Scientist: A cysteine in one target loop is touched by both chains of this antibody Fv. The target is a YlxR domain-containing protein from a Chloroflexota bacterium, possibly just one domain of it.

The target sequence is: MTKSRHIPLRSCIACGLKIPKRQLIRIVNTEQSSVTVDIVGREPGRGAYVCRSPNCWGQVFEKGILDRTFKQRISTKDLEPIRTYYQENVARQDS

The starting antibody is: VH: EVQLQQSGVELVRAGSSVKMSCKASGYTITDYQMNWVKQRPGQGLEWIGYNFAGVDVTAYNEKFKGKTTLTVDKSSSTAYMQLRSLTSEDSAVYFCARTGDGPGLRAFAYWGQGTTLTVSS VL: DIQMTQIPSSLSASLGDRVSISCRASQDIDDYLNWYQQKPDGTIKLLIYFADELESGVPSRFSGSGSGTDYSLTISNLEQEDIATYFCQQAYEEPRTFGGGTKLEIK

What surrounds that cysteine?

Colleague: Numbering sequentially along each chain, it is target Cys15. Heavy-chain Leu105 and Arg106 rest against it, and light-chain Arg96 hydrogen-bonds to its backbone. Other antibody residues cover the target from Leu17 to Ile19 and around Ser53 and Asn55. All structures and binding changes here come from a model's assessment of each interface, so they are computed rather than measured.

Scientist: What does heavy-chain G102V do?

Colleague: Gly102, in CDR-H3, only grazes target Gln59. The mutation is computed to be unfavorable, so the start remains the running best. The mutant cannot be placed reliably on the target. Perhaps the loop needs glycine's flexibility or lacks room for a branched side chain.

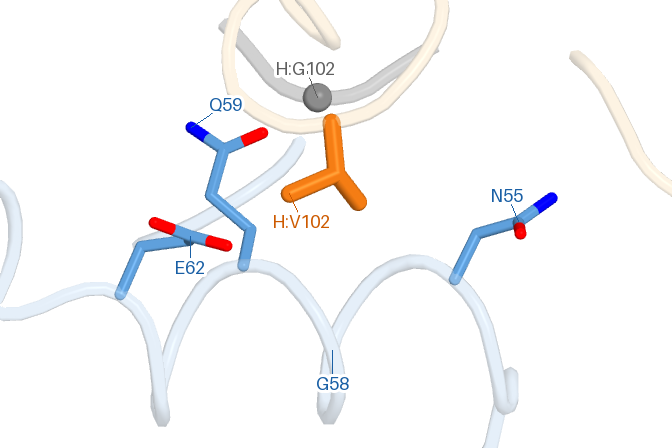
Heavy-chain G102V is shown with the old side chain gray, the new one orange, and target Asn55, Gly58, Gln59 and Glu62 blue. The close-ups each come from a single predicted structure, whose polar contacts are dashed; the text counts only contacts that most of the models share.

Scientist: And another glycine, with heavy-chain G54E?

Colleague: Gly54, in CDR-H2, has no consistent contact with the target. This mutant comes out ahead in the prediction and becomes the running best. Glu54 lies against target Pro54, so the longer side chain probably adds contact surface where glycine offers none.

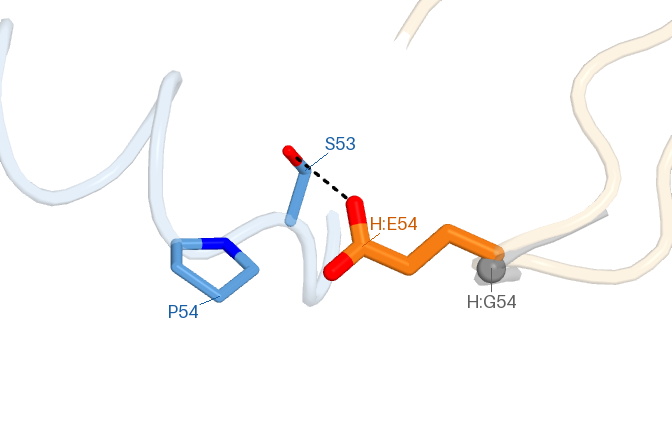
Heavy-chain G54E appears beside target Ser53 and Pro54.

Scientist: How does heavy-chain L105N fare?

Colleague: Leu105, in CDR-H3, sits against target Asn55 and Cys56. The modelled interface deteriorates sharply, and leucine stays. Asn105 touches target Cys15 instead, while light-chain Tyr32 and Glu94 lose their hydrogen bonds to target Arg68 and Lys18. Heavy-chain Asp31 and Glu54 gain salt bridges to target Arg92, evidently without compensating. A polar amide may be a poor substitute for leucine's nonpolar surface here.

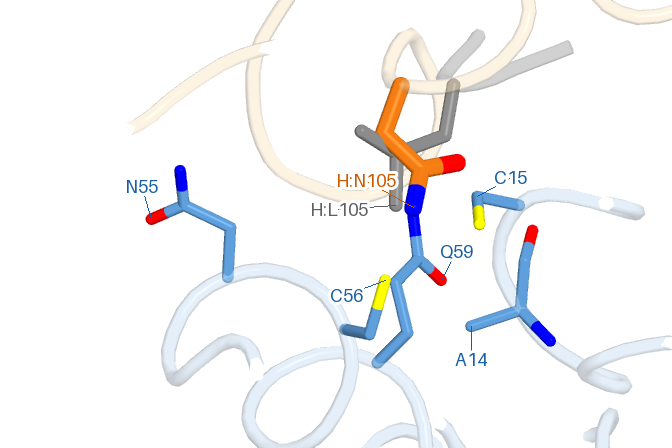
Heavy-chain L105N is drawn with target Ala14, Cys15, Asn55, Cys56 and Gln59.

Scientist: What about removing a hydroxyl with heavy-chain Y32F?

Colleague: Tyr32, in CDR-H1, leans on target Asn55. The predicted effect is positive, and the mutation joins G54E in the running best. Phe32 makes the same contact, so the contacts don't explain the gain, though they suggest that the ring alone is enough.

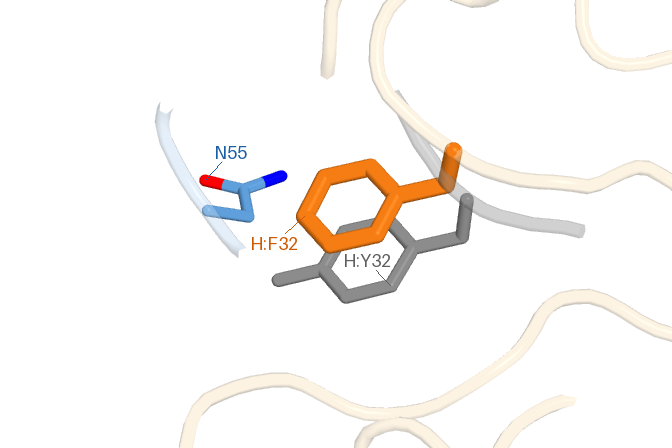
Heavy-chain Y32F is shown next to target Asn55.

Scientist: What happens with heavy-chain R106N?

Colleague: Arg106, in CDR-H3, hydrogen-bonds to the backbone of target Cys12, Ile13 and Ala14 and lies against Cys15. The mutation is predicted to diminish binding greatly and is dropped. No dependable bound arrangement emerges. Arginine's long side chain ends in a group well suited to donating hydrogen bonds to backbone carbonyls, and asparagine probably cannot match its reach or geometry.

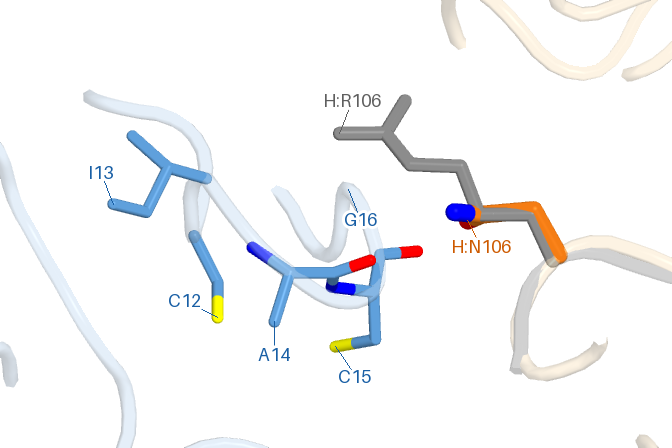
Heavy-chain R106N is overlaid on the earlier design's pose, with target Cys12 through Gly16.

Scientist: Suppose heavy-chain Q33E and Y50I come together with light-chain Y32D.

Colleague: Heavy-chain Gln33 brushes target Cys15 and Leu17, and heavy-chain Tyr50 brushes Leu17 and Lys18. Light-chain Tyr32, in CDR-L1, hydrogen-bonds to target Arg68. The mutant comes out far behind in the prediction, so none is kept. Its placement is uncertain. Partly burying new acidic groups could be costly, but no single mutation can be blamed.

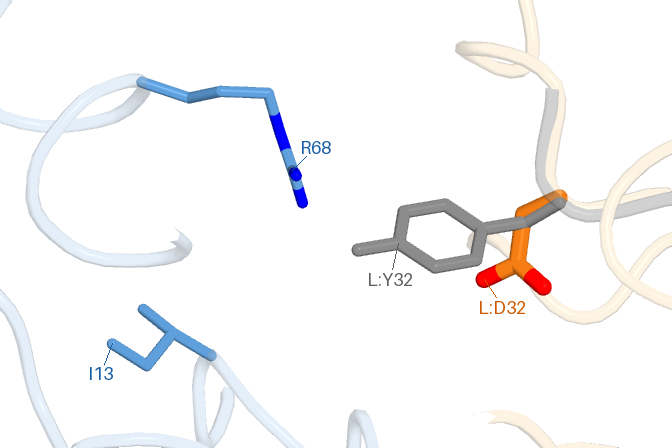
Light-chain Y32D is superimposed on the earlier design's pose near target Ile13 and Arg68.

Scientist: And heavy-chain F52K and V57Y with light-chain Y32K?

Colleague: In CDR-H2, Phe52 contacts target Ser53, and Val57 contacts target Leu17 and Ile19. Light-chain Tyr32 has its hydrogen bond to target Arg68. The combination is computed to be unfavorable, leaving the running best unchanged. Heavy-chain Lys52 meets target Cys15 and Cys51, and Tyr57 meets target Ile19 and Pro20. Heavy-chain Val55 shifts from target Arg52 and Ser53 to Ile19 and Gln23, while heavy-chain Arg106 loses its bond to target Cys12. Light-chain Lys32 puts a positive charge near target Arg68, so both repulsion and rearrangement may contribute.

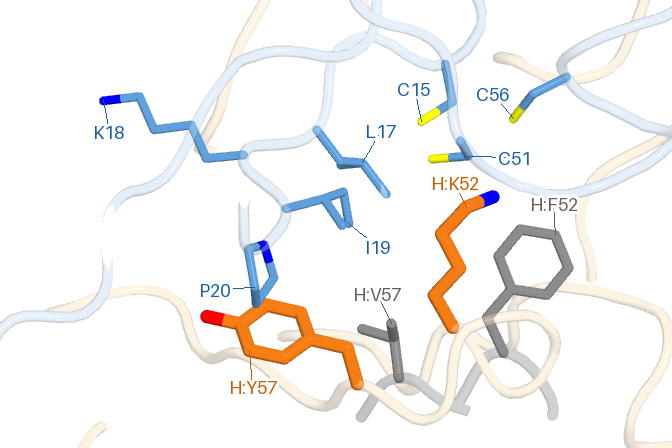
Heavy-chain F52K and V57Y appear among target residues including Cys15, Leu17, Ile19, Pro20 and Cys51.

Scientist: What does a larger side chain do in heavy-chain L105W?

Colleague: In the running best, Leu105 nestles against target Asn55, Cys56 and Gln59. The predicted effect is strongly negative, and leucine is retained. There is no trustworthy pose to inspect, but tryptophan may be too bulky. Taken with the asparagine result, this suggests that both size and nonpolar character matter.

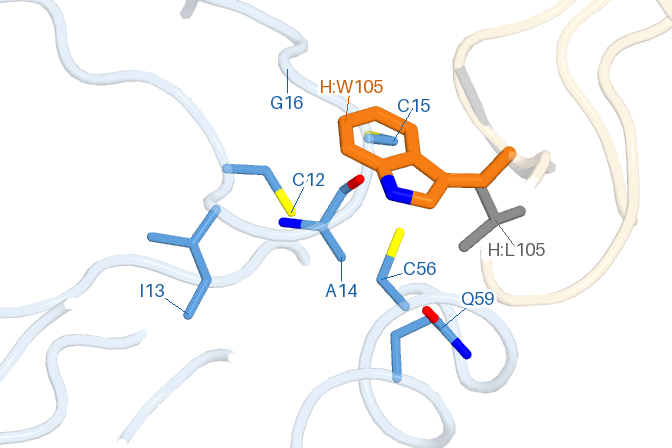
Heavy-chain L105W is laid onto the earlier design's pose beside target Cys12 through Gly16, Cys56 and Gln59.

Scientist: Heavy-chain E54D keeps the charge. How does it compare?

Colleague: Glu54 now forms a salt bridge with target Arg92. With aspartate the modelled interface deteriorates, so glutamate stays. Asp54 only skims target Arg52, Ser53, Pro54 and Arg92. Being a methylene shorter, it probably cannot bring its charge close enough to hold the bridge.

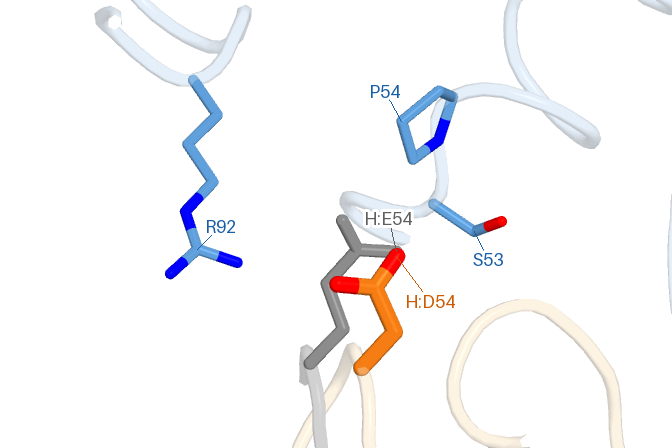
Heavy-chain E54D is shown with target Ser53, Pro54 and Arg92.

Scientist: What about heavy-chain Q33M with light-chain D31N and E93D?

Colleague: Gln33, in CDR-H1, lightly touches target Cys15 and Leu17. Neither Asp31 in CDR-L1 nor Glu93 in CDR-L3 has a lasting target contact. Together the mutations are predicted to boost binding, and all enter the running best. Heavy-chain Met33 settles against target Cys15 and Leu17, light-chain Asp93 forms a salt bridge with target Lys18, and light-chain Asn31 remains unengaged. Nonpolar packing and charge pairing are both plausible reasons, but their contributions cannot be separated.

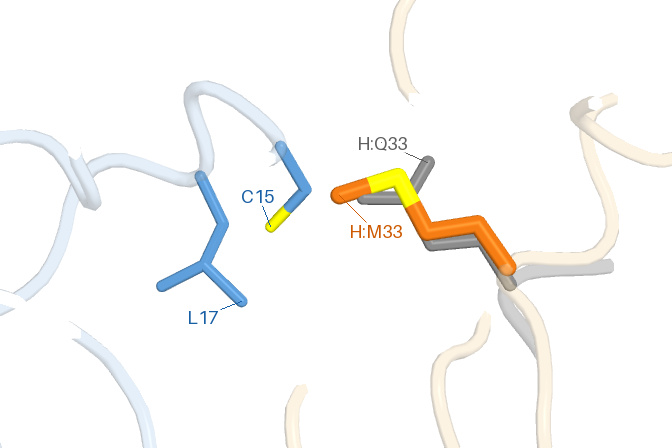
Heavy-chain Q33M is drawn beside target Cys15 and Leu17.

Scientist: How do heavy-chain F52L, E54H and R106Q do together?

Colleague: Phe52 rests on target Leu17 and Ser53, Glu54 bonds to target Ser53 and Arg92, and Arg106 holds the target backbone from Cys12 to Ala14. This mutant is computed to be highly unfavorable and is set aside. Its contacts cannot be read with confidence. Losing the arginine could be enough, judging from R106N, though the other mutations may add to the cost.

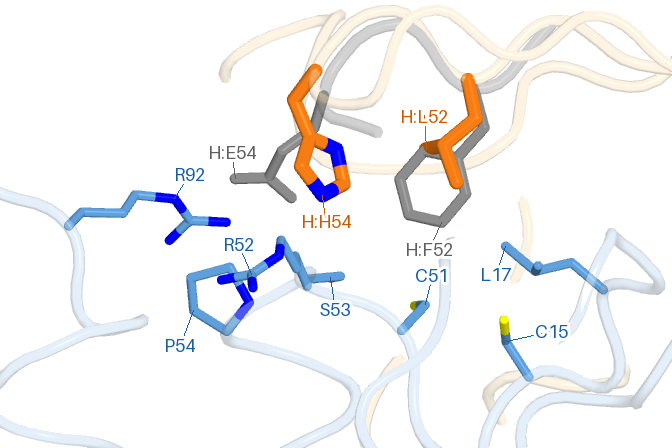
Heavy-chain E54H and F52L are overlaid on the earlier design's pose, with target residues including Leu17, Ser53, Pro54 and Arg92.

Scientist: And heavy-chain D31T, Y50F and L105G?

Colleague: Asp31, in CDR-H1, has a backbone hydrogen bond to target Asn55 and a salt bridge with Arg92. Tyr50 grazes target Leu17 and Lys18, while Leu105 contacts target Cys15, Asn55 and Cys56. The mutant comes out behind in the prediction, and the running best stands. Thr31 keeps the backbone bond but loses the bridge, Phe50 presses on target Leu17, and Gly105 hardly reaches the target. Heavy-chain Arg106 also loses its bonds to target Ile13 and Ala14. These losses seem to outweigh added packing elsewhere, on target Gly16, Leu17 and Arg68.

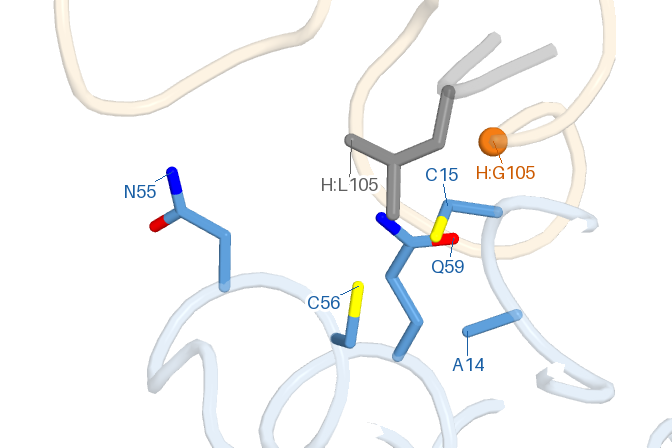
Heavy-chain L105G appears with target Ala14, Cys15, Asn55, Cys56 and Gln59.

Scientist: What follows from heavy-chain F32D and V57F plus light-chain E94L?

Colleague: Heavy-chain Phe32 and Val57 touch target Asn55 and Ile19, respectively. Light-chain Glu94, in CDR-L3, lies against target Lys18 and hydrogen-bonds to its backbone. The modelled interface deteriorates severely, so nothing carries forward. Without a reliable pose the cause is unclear, although aspartate lacks the ring's broad surface and leucine's side chain cannot hydrogen-bond.

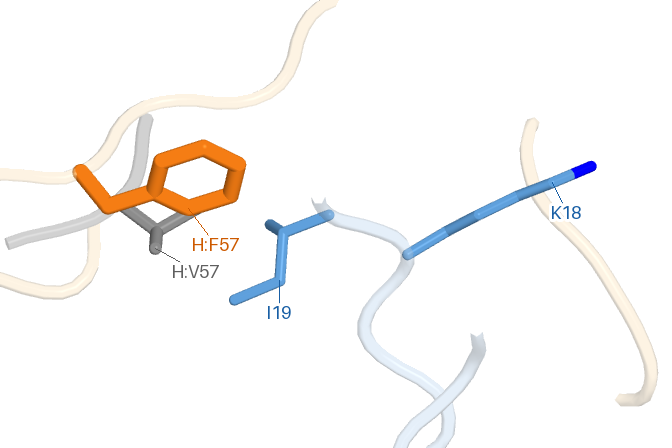
Heavy-chain V57F is superimposed on the earlier design's pose near target Lys18 and Ile19.

Scientist: What is the effect of light-chain A91G?

Colleague: Ala91, in CDR-L3, makes no regular contact with the target. The predicted effect is about neutral, and the running best keeps alanine. Gly91 is likewise unengaged. Heavy-chain Val57 and Leu105 pick up contacts with target Leu17 and Ala14, respectively, without evident benefit. The methyl group appears to matter little to the interface.

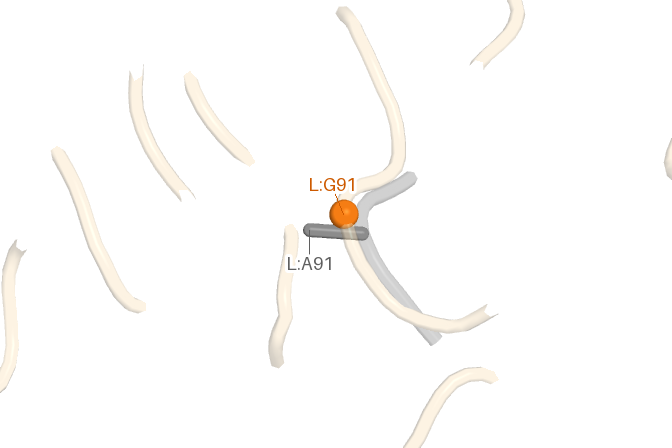
Light-chain A91G is shown with no target residue near enough to be drawn.

Scientist: How about heavy-chain Y50V and R106W with light-chain Y32S?

Colleague: Heavy-chain Tyr50 skims target Leu17 and Lys18, and light-chain Tyr32 now only skims target Ile13 and Arg68. Heavy-chain Arg106 bonds to the target backbone just before Cys15. The set is predicted to diminish binding greatly and is not adopted. The model finds no convincing placement. Tryptophan probably cannot reproduce arginine's hydrogen bonding, though this mutant does not isolate that change.

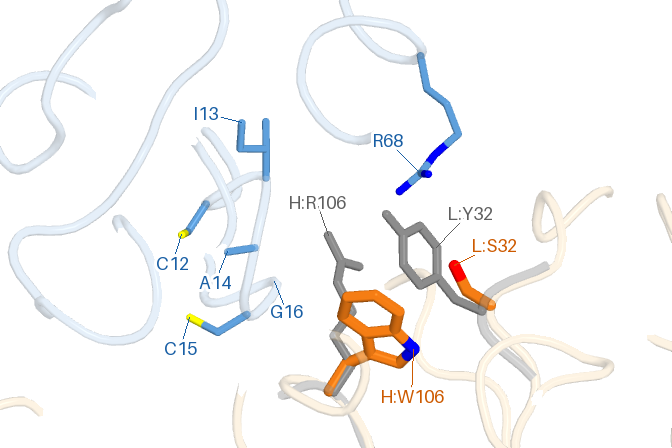
Heavy-chain R106W and light-chain Y32S are laid onto the earlier design's pose, with target Cys12 through Gly16 and Arg68.

Scientist: And heavy-chain E54N and L105W with light-chain R96Q?

Colleague: Heavy-chain Glu54 engages target Ser53 and Arg92, and heavy-chain Leu105 covers target Cys15, Asn55 and Cys56. Light-chain Arg96, in CDR-L3, hydrogen-bonds to the backbone of target Cys15. In the prediction this mutant comes out far behind, and it is discarded. Its bound position is unresolved. L105W is already strongly unfavorable alone, so the cost of the other mutations is unknown.

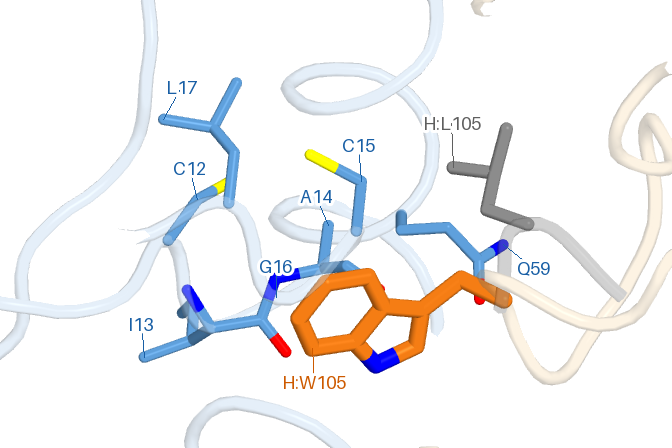
Heavy-chain L105W is overlaid on the earlier design's pose beside target Cys12 through Leu17 and Gln59.

Scientist: Which design is best overall?

Colleague: The one with heavy-chain Y32F, Q33M and G54E and light-chain D31N and E93D. It comes out far ahead of the start in the prediction, with a confidently modelled interface.

Its sequence is: VH: EVQLQQSGVELVRAGSSVKMSCKASGYTITDFMMNWVKQRPGQGLEWIGYNFAEVDVTAYNEKFKGKTTLTVDKSSSTAYMQLRSLTSEDSAVYFCARTGDGPGLRAFAYWGQGTTLTVSS VL: DIQMTQIPSSLSASLGDRVSISCRASQDIDNYLNWYQQKPDGTIKLLIYFADELESGVPSRFSGSGSGTDYSLTISNLEQEDIATYFCQQAYDEPRTFGGGTKLEIK

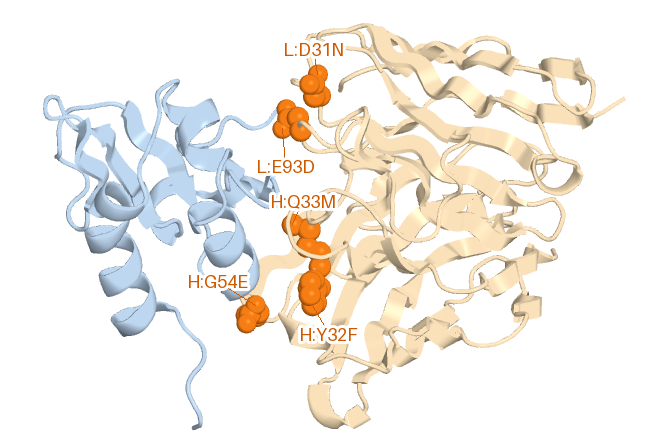
The whole final complex has the target in pale blue and the antibody in pale orange, with side chains that differ from the start as orange spheres.

Scientist: So what does this target want from a binder?

Colleague: The predictions favor a close hold on the loop around target Cys15. That means arginine at heavy-chain 106 to hydrogen-bond to the backbone, and a medium-sized nonpolar residue, leucine, at heavy-chain 105. Light-chain Arg96 and Glu94 add bonds to the target backbone, though neither is changed alone.

Around that center, they favor heavy-chain phenylalanine at 32 against target Asn55, and glutamate at 54, long enough to join heavy-chain Asp31 at target Arg92. With less direct support, they favor nonpolar heavy-chain Met33, Phe52 and Val57 over target Cys15, Leu17 and Ile19, and light-chain Asp93 opposite target Lys18.

They argue against replacing heavy-chain Arg106, putting asparagine or tryptophan at heavy-chain 105, shortening heavy-chain Glu54, or swapping heavy-chain Gly102 for valine. More tentatively, they also argue against placing a positive charge beside target Arg68.